# Designing a helical minibinder against an HTH hxlR-type domain

The target is an HTH hxlR-type domain-containing protein from Bacteria.

Target sequence: MKDFFFVCPVETTLNLIGNKWKFLIIRDLLQGTKRFGELKKSIGASKNQSISQNVLTQNLRELEEAKLITRKVYAEVPPRVEYSLTPLGFTLQSVLTSLESWGRSYQNL

Starting binder, 92 residues: SLEELFYFAKEMLDEGRKFSAILDAADEYMKERKEEGASEEELEEDEDALFDMLAYLNELRLERKKAKGGGGSKKEEEEEEEEEEERRRRRQ

This is the structural model for those sequences.
């Protein structure tokens, strides 16, 4: 069973949250439950554009599959959709802080 | 209305239309709201509701593909991947 021997812990983390969209989503959800549109607006993308609908949806789906966030759909027309961090998702706060600290130091070189 | 757009978009999804067509319908709705003179606040509220609607419909689409075991939607997904690969090859 070679597959369960090959994933190093750093690689596990990178496979789960290793792009900037996921870090930005987690950072924003640390502030509380957010609607899809709130996340789309607050994340802000490169240049003058927010993250696209499909890119945000895919990243949220991956975070949900990883059990880092939960999705709640309210029966309205049109439906309202909210996202929140799970307890596991909240534990990523220290990881985010470390990455920000290192990145900020690098930017000051 | 946004309620009418939702039922229209859901019908497009139920008929198996590509999600891009639903995105186009949503863009057209926002364009019409601007032309109607909706206030900045009204446009923001419309946009928030629209994003939630699209997130819901997109997830419903993905859930339906998963529930079918990928059989019904697999052909469309493969065709989209083939088209994307051809575009990439032509850009090199």
């Amino acid at each position: 069973m070679k597959d369960f021997f090959f994933v190093c812990p750093v690689e596990t983390t990178l496979n789960l949250i290793g792009n900037k969209w996921k870090f930005l989503i987690i950072r924003d959800l640390l502030q509380g439950t957010k609607r899809f549109g709130e996340l789309k607006k607050s994340i802000g993308a490169s240049k003058n554009q927010s993250i696209s609908q499909n890119v945000l949806t895919q990243n949220l789906r991956e975070l949900e599959e990883a059990k880092l966030i939960t999705r709640k759909v309210y029966a309205e027309v049109p439906p309202r959709v909210e996202y929140s961090l799970t307890p596991l998702g909240f534990t990523l706060q220290s990881v985010l802080t470390s990455l920000e600290s290192w990145g900020r130091s690098y930017q000051n070189l | 209305s946004l309620e009418e757009l939702f039922y229209f978009a859901k019908e497009m999804l139920d008929e198996g239309r590509k999600f891009s067509a639903i995105l186009d319908a949503a863009d057209e709705y926002m364009k019409e709201r601007k032309e109607e003179g909706a206030s900045e606040e009204e446009l923001e509220e419309d946009e928030d509701a629209l994003f939630d609607m699209l997130a819901y419909l997109n997830e419903l689409r993905l859930e339906r593909k998963k529930a079918k075991g990928g059989g019904g939607s697999k052909k469309e997904e493969e065709e989209e991947e083939e088209e994307e690969e051809e575009r990439r090859r032509r850009r090199q």

Every structure and every verdict on binding below comes from computational prediction, not from measurement, so whether any of these designs really binds is unknown.

## Helix 4 beside the S50–S52 loop

The first candidate carries R88H, on the binder's last helix. In the starting design, R88 has no steady contact with the target, although the target's S50–S52 loop lies close by.

The candidate outperforms the starting design in silico and becomes the incumbent, so H88 is carried forward. In the model, H88 packs on the target's S50, I51 and S52, and its side chain hydrogen-bonds to S50, including the backbone there. Nearby, the binder's E84 and E85 both gain hydrogen bonds to S52, and E84 also packs on N54. A likely reason is that histidine, smaller than arginine and still polar, suits a loop rich in small polar groups.

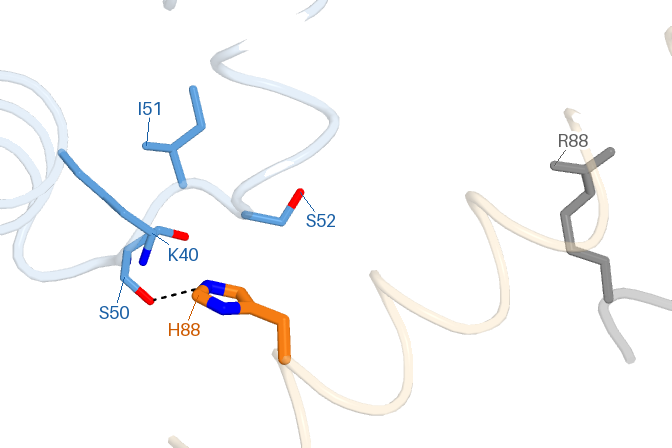
Close-up of R88H, with the old binder laid onto the new pose: old side chain gray, new one orange, and target residues K40, S50, I51 and S52 blue. Dashes in these pictures mark polar contacts in a single prediction; the description keeps to bonds found in a majority of the models.

## Helix 1 at P78

The next replacement is L2F, near the start of the binder's first helix. In the incumbent, L2 packs on the target's P78, one apolar side chain against another.

With phenylalanine there, predicted affinity is lower, and L2 stays. The model does not settle on a reliable placement for this candidate, so there are no new contacts to compare. Both residues are apolar, so polarity cannot be the issue; the larger ring may simply fit less well beside P78, but that is a guess from size alone.

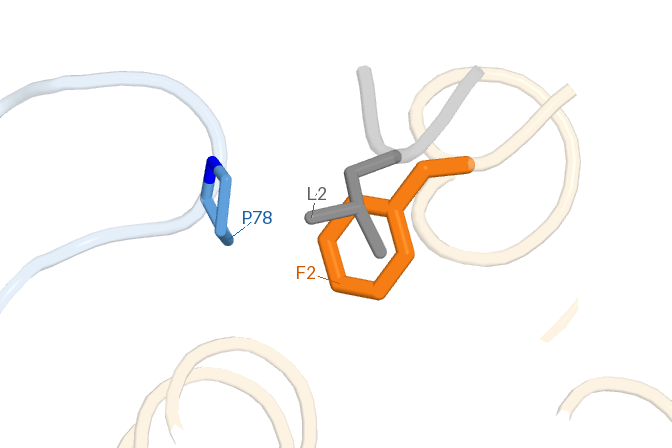
Close-up of L2F, with target residue P78 drawn.

## Helix 3 over the basic surface

The third candidate combines D52K/L62I/K66I, all on the binder's long third helix. D52 is the busiest of the three: it packs on the target's R35 and R80, forms a salt bridge with R35, and its side chain hydrogen-bonds to the backbone of F36. L62 packs on R61. K66 sits near that same R61, positive beside positive.

This set is predicted to be strongly deleterious, and none of it is kept. Its predicted pose is too uncertain to yield contacts. D52K replaces a negative charge with a positive one beside two arginines, where repulsion would be expected. Even so, the three replacements arrive together, and no other candidate separates them, so the loss belongs to the set.

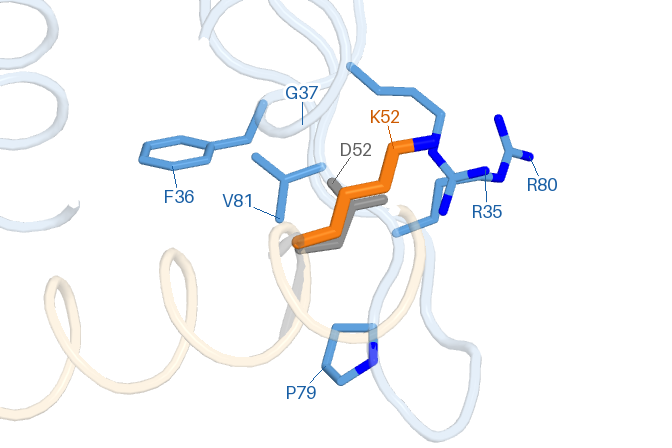
Close-up of D52K, with the variant laid onto the earlier design's pose and target residues R35, F36, G37, P79, R80 and V81 drawn.

L54P comes next, in the middle of the same helix. L54 packs on the target's Q53, a modest contact at the edge of the interface.

The candidate falls far below the incumbent in predicted affinity, and L54 remains. Once again, no dependable pose emerges. The probable cause lies within the binder: proline disfavors the interior of a helix, and this helix carries much of the interface. Losing one contact with Q53 would hardly seem enough to explain so large a drop.

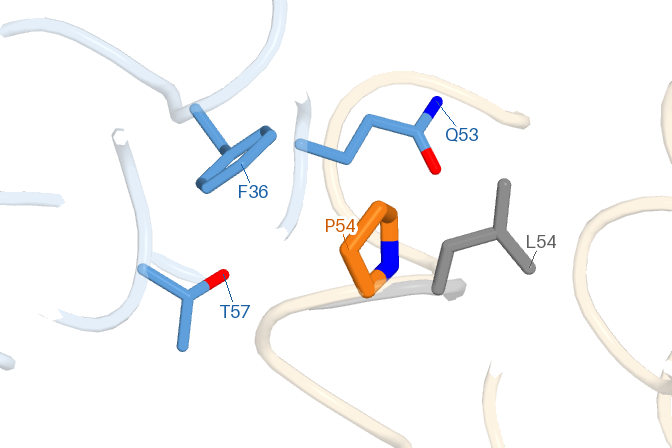
Close-up of L54P, with target residues F36, Q53 and T57 drawn.

At position 48, also on helix 3, the replacement is D48I. D48 forms a salt bridge with the target's K41, so the trial exchanges a charged partner for an apolar side chain.

D48I is predicted to be beneficial, and the candidate becomes the new incumbent. I48 packs on R35, G37, E38 and K41, a broader footprint than the aspartate had. The binder's D52 also gains a hydrogen bond to the backbone of G37 and packs on V81. There are costs: L54 no longer packs on Q53, L62 leaves R61, and E84 loses its hydrogen bond to S52. The gain plausibly comes from isoleucine covering more of the surface, including the carbon-rich stretches of the charged side chains.

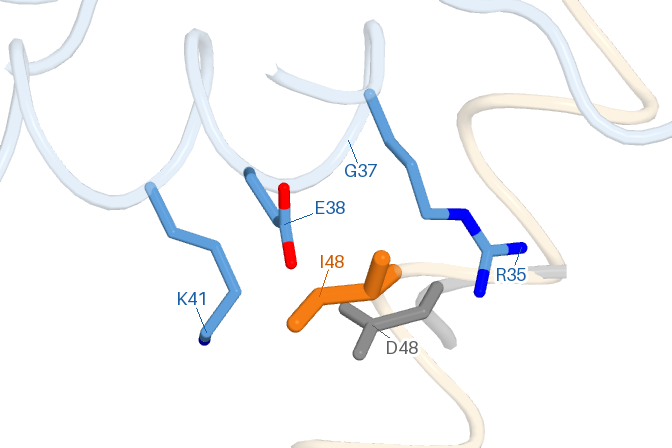
Close-up of D48I, with target residues R35, G37, E38 and K41 drawn.

## Helix 1 against V77, P78 and P79

The run returns to the first helix with F6L. In the incumbent, F6 packs on three consecutive target residues, V77, P78 and P79.

This candidate underperforms in silico, and F6 is retained. L6 reaches only P79. The neighboring Y7 also loses its packing on V77, while M53 on helix 3 shifts from P78 to P79. Small gains appear elsewhere, with L54 on Q53 and E59 on R71, but they do not make up the difference. Leucine is smaller than phenylalanine and has no ring, which probably leaves this apolar patch less well covered.

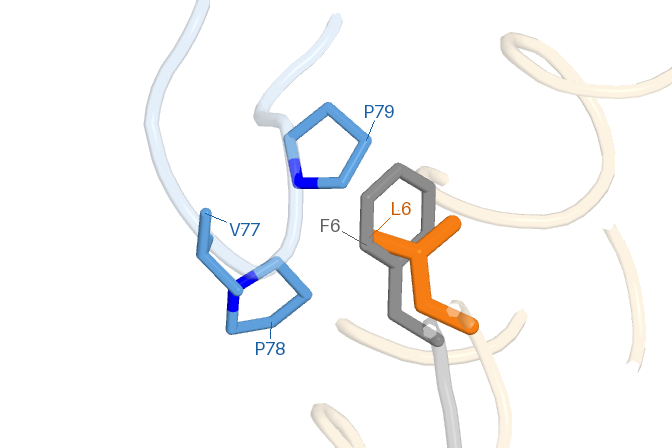
Close-up of F6L, with target residues V77, P78 and P79 drawn.

The same position is then tried as F6Y, again starting from F6 and its contacts with V77, P78 and P79. This replacement keeps the ring and adds a hydroxyl group.

It is predicted to be neutral, and the incumbent keeps its phenylalanine. Y6 packs on the same three target residues. Taken with F6L, this suggests that an aromatic ring is what the position needs, and that the added hydroxyl neither helps nor harms.

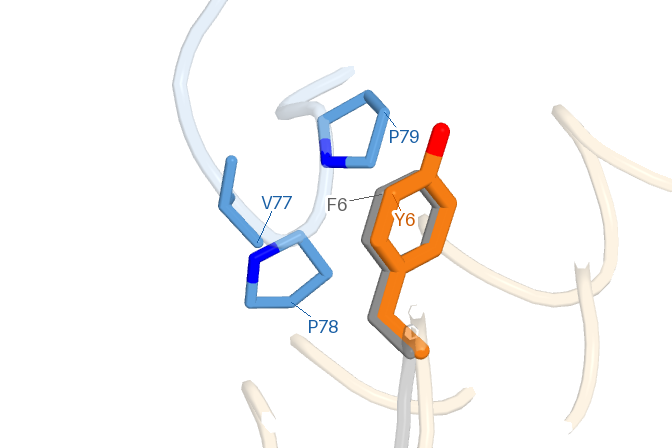
Close-up of F6Y, with target residues V77, P78 and P79 drawn.

## Helix 3 near R35 and K40

The next candidate joins A49D/F51D on helix 3 with E82S on helix 4. A49 only grazes the target's R35. F51 does much more: it packs on F36, G37, K40 and K41, and its backbone hydrogen-bonds to Q53. E82 has no steady target contact.

The candidate outperforms the incumbent and replaces it, so all three changes are carried forward. D49 now forms a salt bridge with R35, and D51 forms one with K40 while packing on it. S82, like E82 before it, makes no steady contact. E59 gains packing on R71, whereas the binder's E47 loses its salt bridge with K41 and I48 no longer packs there. Two acids facing basic residues offer a reasonable explanation, even at the price of the phenylalanine's wide packing. Still, the trial does not show how much each replacement contributes.

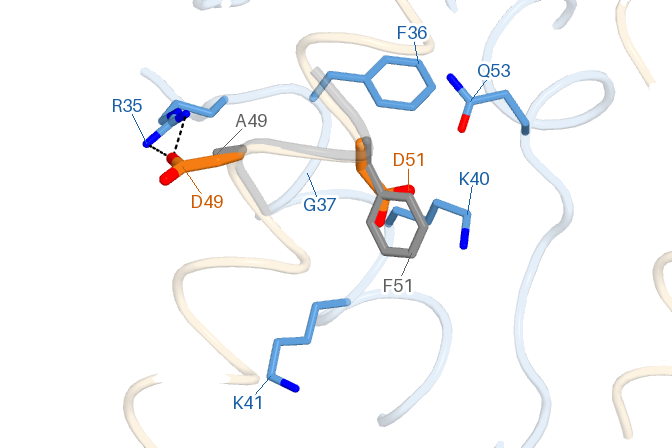
Close-up of F51D and A49D, with target residues R35, F36, G37, K40, K41 and Q53 drawn.

## From helix 2 back to the core of helix 3

E32R lies on the binder's second helix, where E32 has no steady contact with the target. The replacement reverses the charge.

Predicted affinity is essentially unchanged, and E32 stays. R32 makes no steady contact either, which fits a position too far from the target for its charge to matter much.

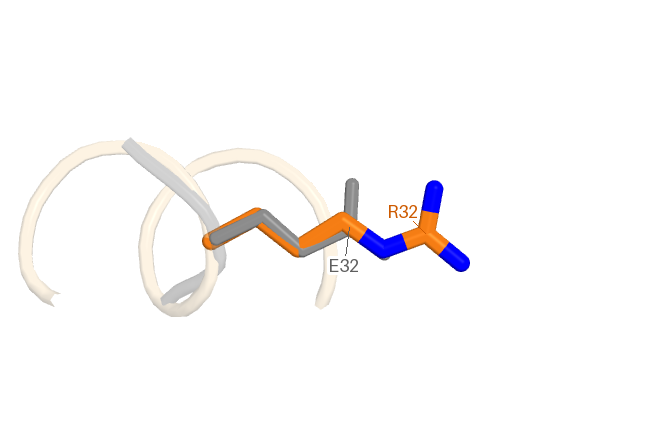
Close-up of E32R, with no target residue close enough to be drawn.

Position 48 is then revisited with I48F. In the present incumbent, I48 packs on the target's R35, G37 and E38.

The replacement is predicted to be severely deleterious, and I48 is kept. F48 packs on G37 and K41 but gives up R35 and E38. Around it, D51 loses its salt bridge with K40 and E44 no longer packs on K41, although L54 regains Q53 and E84 regains its hydrogen bond to S52. The bulkier ring probably does not fit where the isoleucine does. Of the three residues seen at this position, only isoleucine combines an apolar character with a moderate size.

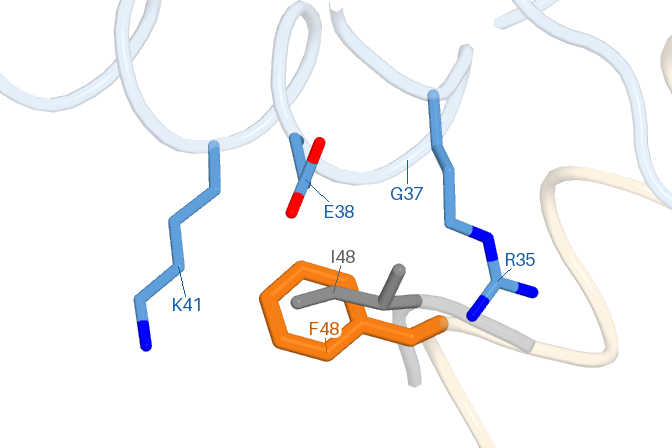
Close-up of I48F, with target residues R35, G37, E38 and K41 drawn.

E78L moves to the start of helix 4. E78 makes no steady target contact, and the replacement trades its charge for an apolar side chain.

The candidate performs about level with the incumbent, which is left as it was. L78 makes no steady contact with the target, so little change would be expected at the interface.

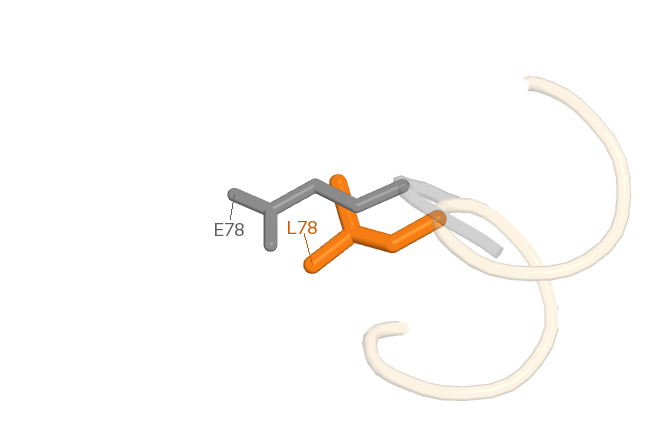
Close-up of E78L, with no target residue close enough to be drawn.

L50V is on helix 3, but L50 has no steady contact with the target, unlike several of its neighbors.

It is predicted to be neutral, and L50 remains. V50 does not touch the target steadily either. The change is also a mild one, from one apolar side chain to a slightly smaller one.

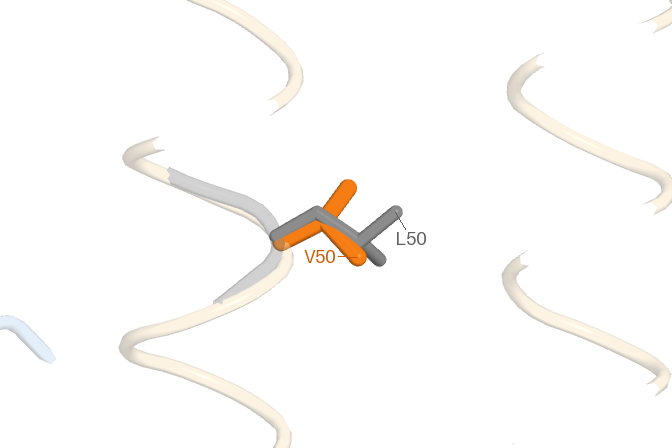
Close-up of L50V, with no target residue close enough to be drawn.

## Around V77, Q53 and R71

The next candidate combines Y7N on helix 1 with L54V/E59Y on helix 3. Y7 packs on the target's V77. L54 makes only slight contact with Q53. E59 packs on R61 and R71 and forms a salt bridge with R61.

Together they lower predicted affinity, and none is adopted. N7 scarcely meets V77. V54 packs on Q53, and Y59 keeps R71 but loses R61 along with the salt bridge. E84 gains a hydrogen bond to S52. Placing a polar asparagine beside an apolar valine is one plausible weakness, but the trial cannot assign the loss to any single replacement.

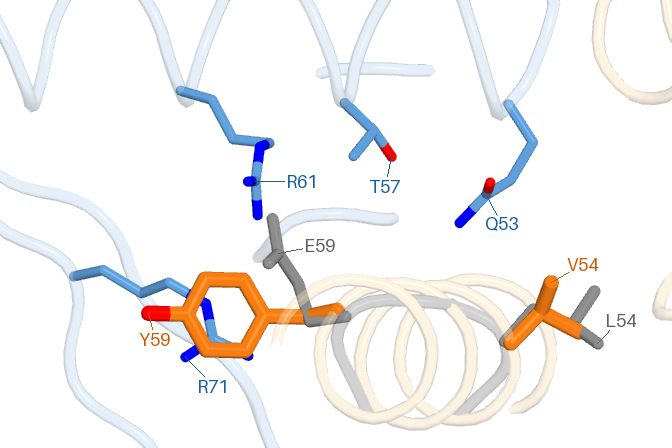
Close-up of E59Y and L54V, with target residues Q53, T57, R61 and R71 drawn.

E59Y returns in E59Y/E84L/Q92H, this time with two changes at the binder's C-terminal end. E59 has the same contacts with R61 and R71 as before. The side chain of E84 hydrogen-bonds to the backbone of Q53 and packs on N54, while Q92 hydrogen-bonds to S50.

The set is predicted to be neutral, and the incumbent stands. Y59 packs on both R61 and R71 and hydrogen-bonds to E64, though its salt bridge is gone. L84 keeps only the packing on N54, and H92 packs on S50 without the hydrogen bond. L54 and N58 gain hydrogen bonds to Q53 and T57. Gains and losses may offset one another here, so the result does not prove each replacement harmless on its own.

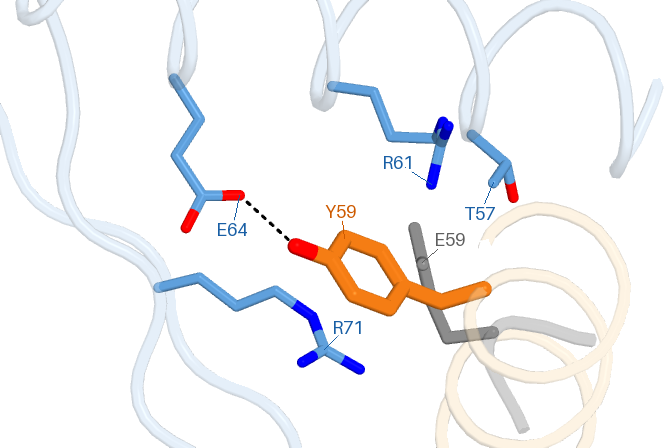
Close-up of E59Y, with target residues T57, R61, E64 and R71 drawn.

R91N concerns the end of helix 4, where R91 sits near the target's K40, two positive charges together.

Predicted affinity holds steady, and R91 is retained. N91 makes no steady contact. Removing the like charge brings no visible gain, so any repulsion there is probably weak.

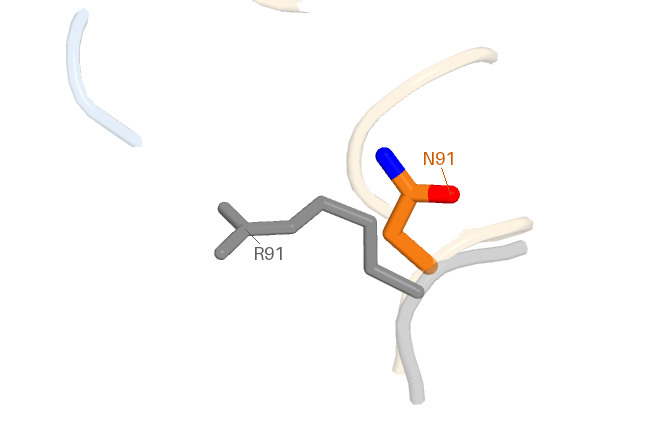
Close-up of R91N, with no target residue close enough to be drawn.

A55Q puts a longer, polar side chain on helix 3, where A55 packs on the target's F36.

The candidate matches the incumbent without surpassing it, and A55 stays. Q55 still packs on F36 and adds hydrogen bonds to R71 and Y83, while L54 gains a backbone hydrogen bond to Q53. The contacts do not explain why these additions bring no predicted benefit.

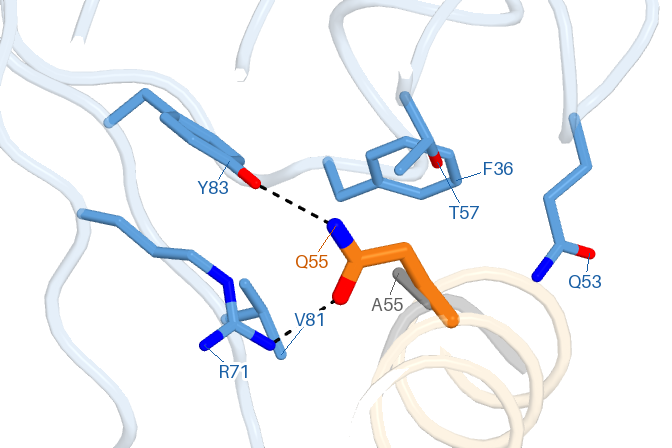
Close-up of A55Q, with target residues F36, Q53, T57, R71, V81 and Y83 drawn.

E81Y sits on helix 4, where E81 makes only slight contact with the target's N54.

It, too, is predicted to be neutral, and E81 remains. Y81 packs on N54, but a little more contact at this edge appears to count for little.

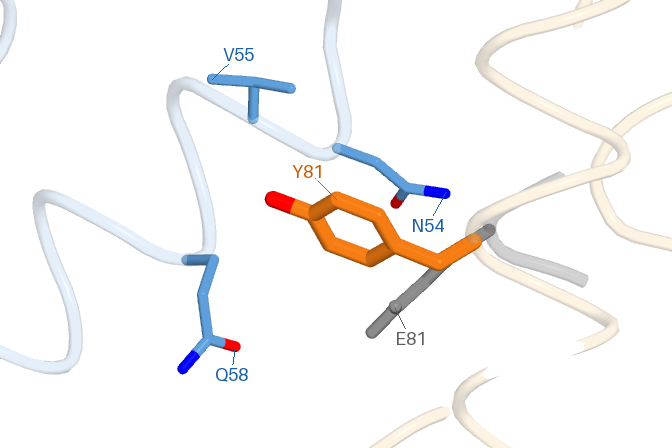
Close-up of E81Y, with target residues N54, V55 and Q58 drawn.

## The best design and what this target wants

The best design overall is the one that carries R88H, D48I and A49D/F51D/E82S. It is predicted to outperform the starting binder by a wide margin.

Final binder: SLEELFYFAKEMLDEGRKFSAILDAADEYMKERKEEGASEEELEEDEIDLDDMLAYLNELRLERKKAKGGGGSKKEEEEEESEEEERHRRRQ

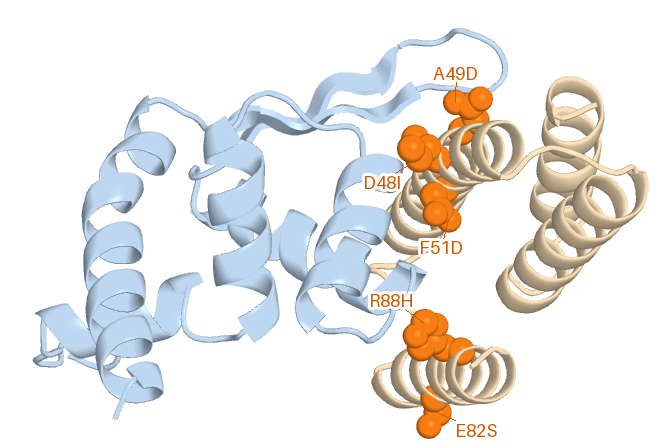
The whole final complex, with the target pale blue, the binder pale orange, and the side chains that differ from the start shown as orange spheres.

The predictions favor a binder that treats this target as three neighboring surfaces. Against V77, P78 and P79, they favor apolar side chains from helix 1. Position 6 wants an aromatic ring, with phenylalanine and tyrosine equivalent and leucine worse. Position 2 does better with leucine than with phenylalanine. Tyrosine at position 7 packs on V77, and asparagine there appears only in a losing set.

Against the basic surface around R35, K40 and R80, helix 3 does well with acids at 49, 51 and 52, although the first two were gained together and D52 was challenged only within a set. Among them, position 48 wants isoleucine: aspartate is worse, and phenylalanine far worse. Proline at 54 should be avoided.

Along S50–S52, histidine at 88 is favored over arginine. Positions 55, 81 and 91 tolerate the single replacements tried, as do 32, 50 and 78, which lie away from the target. New contacts at 55 and 81 bring no predicted gain, a reminder that adding contacts is not the same as improving a binder.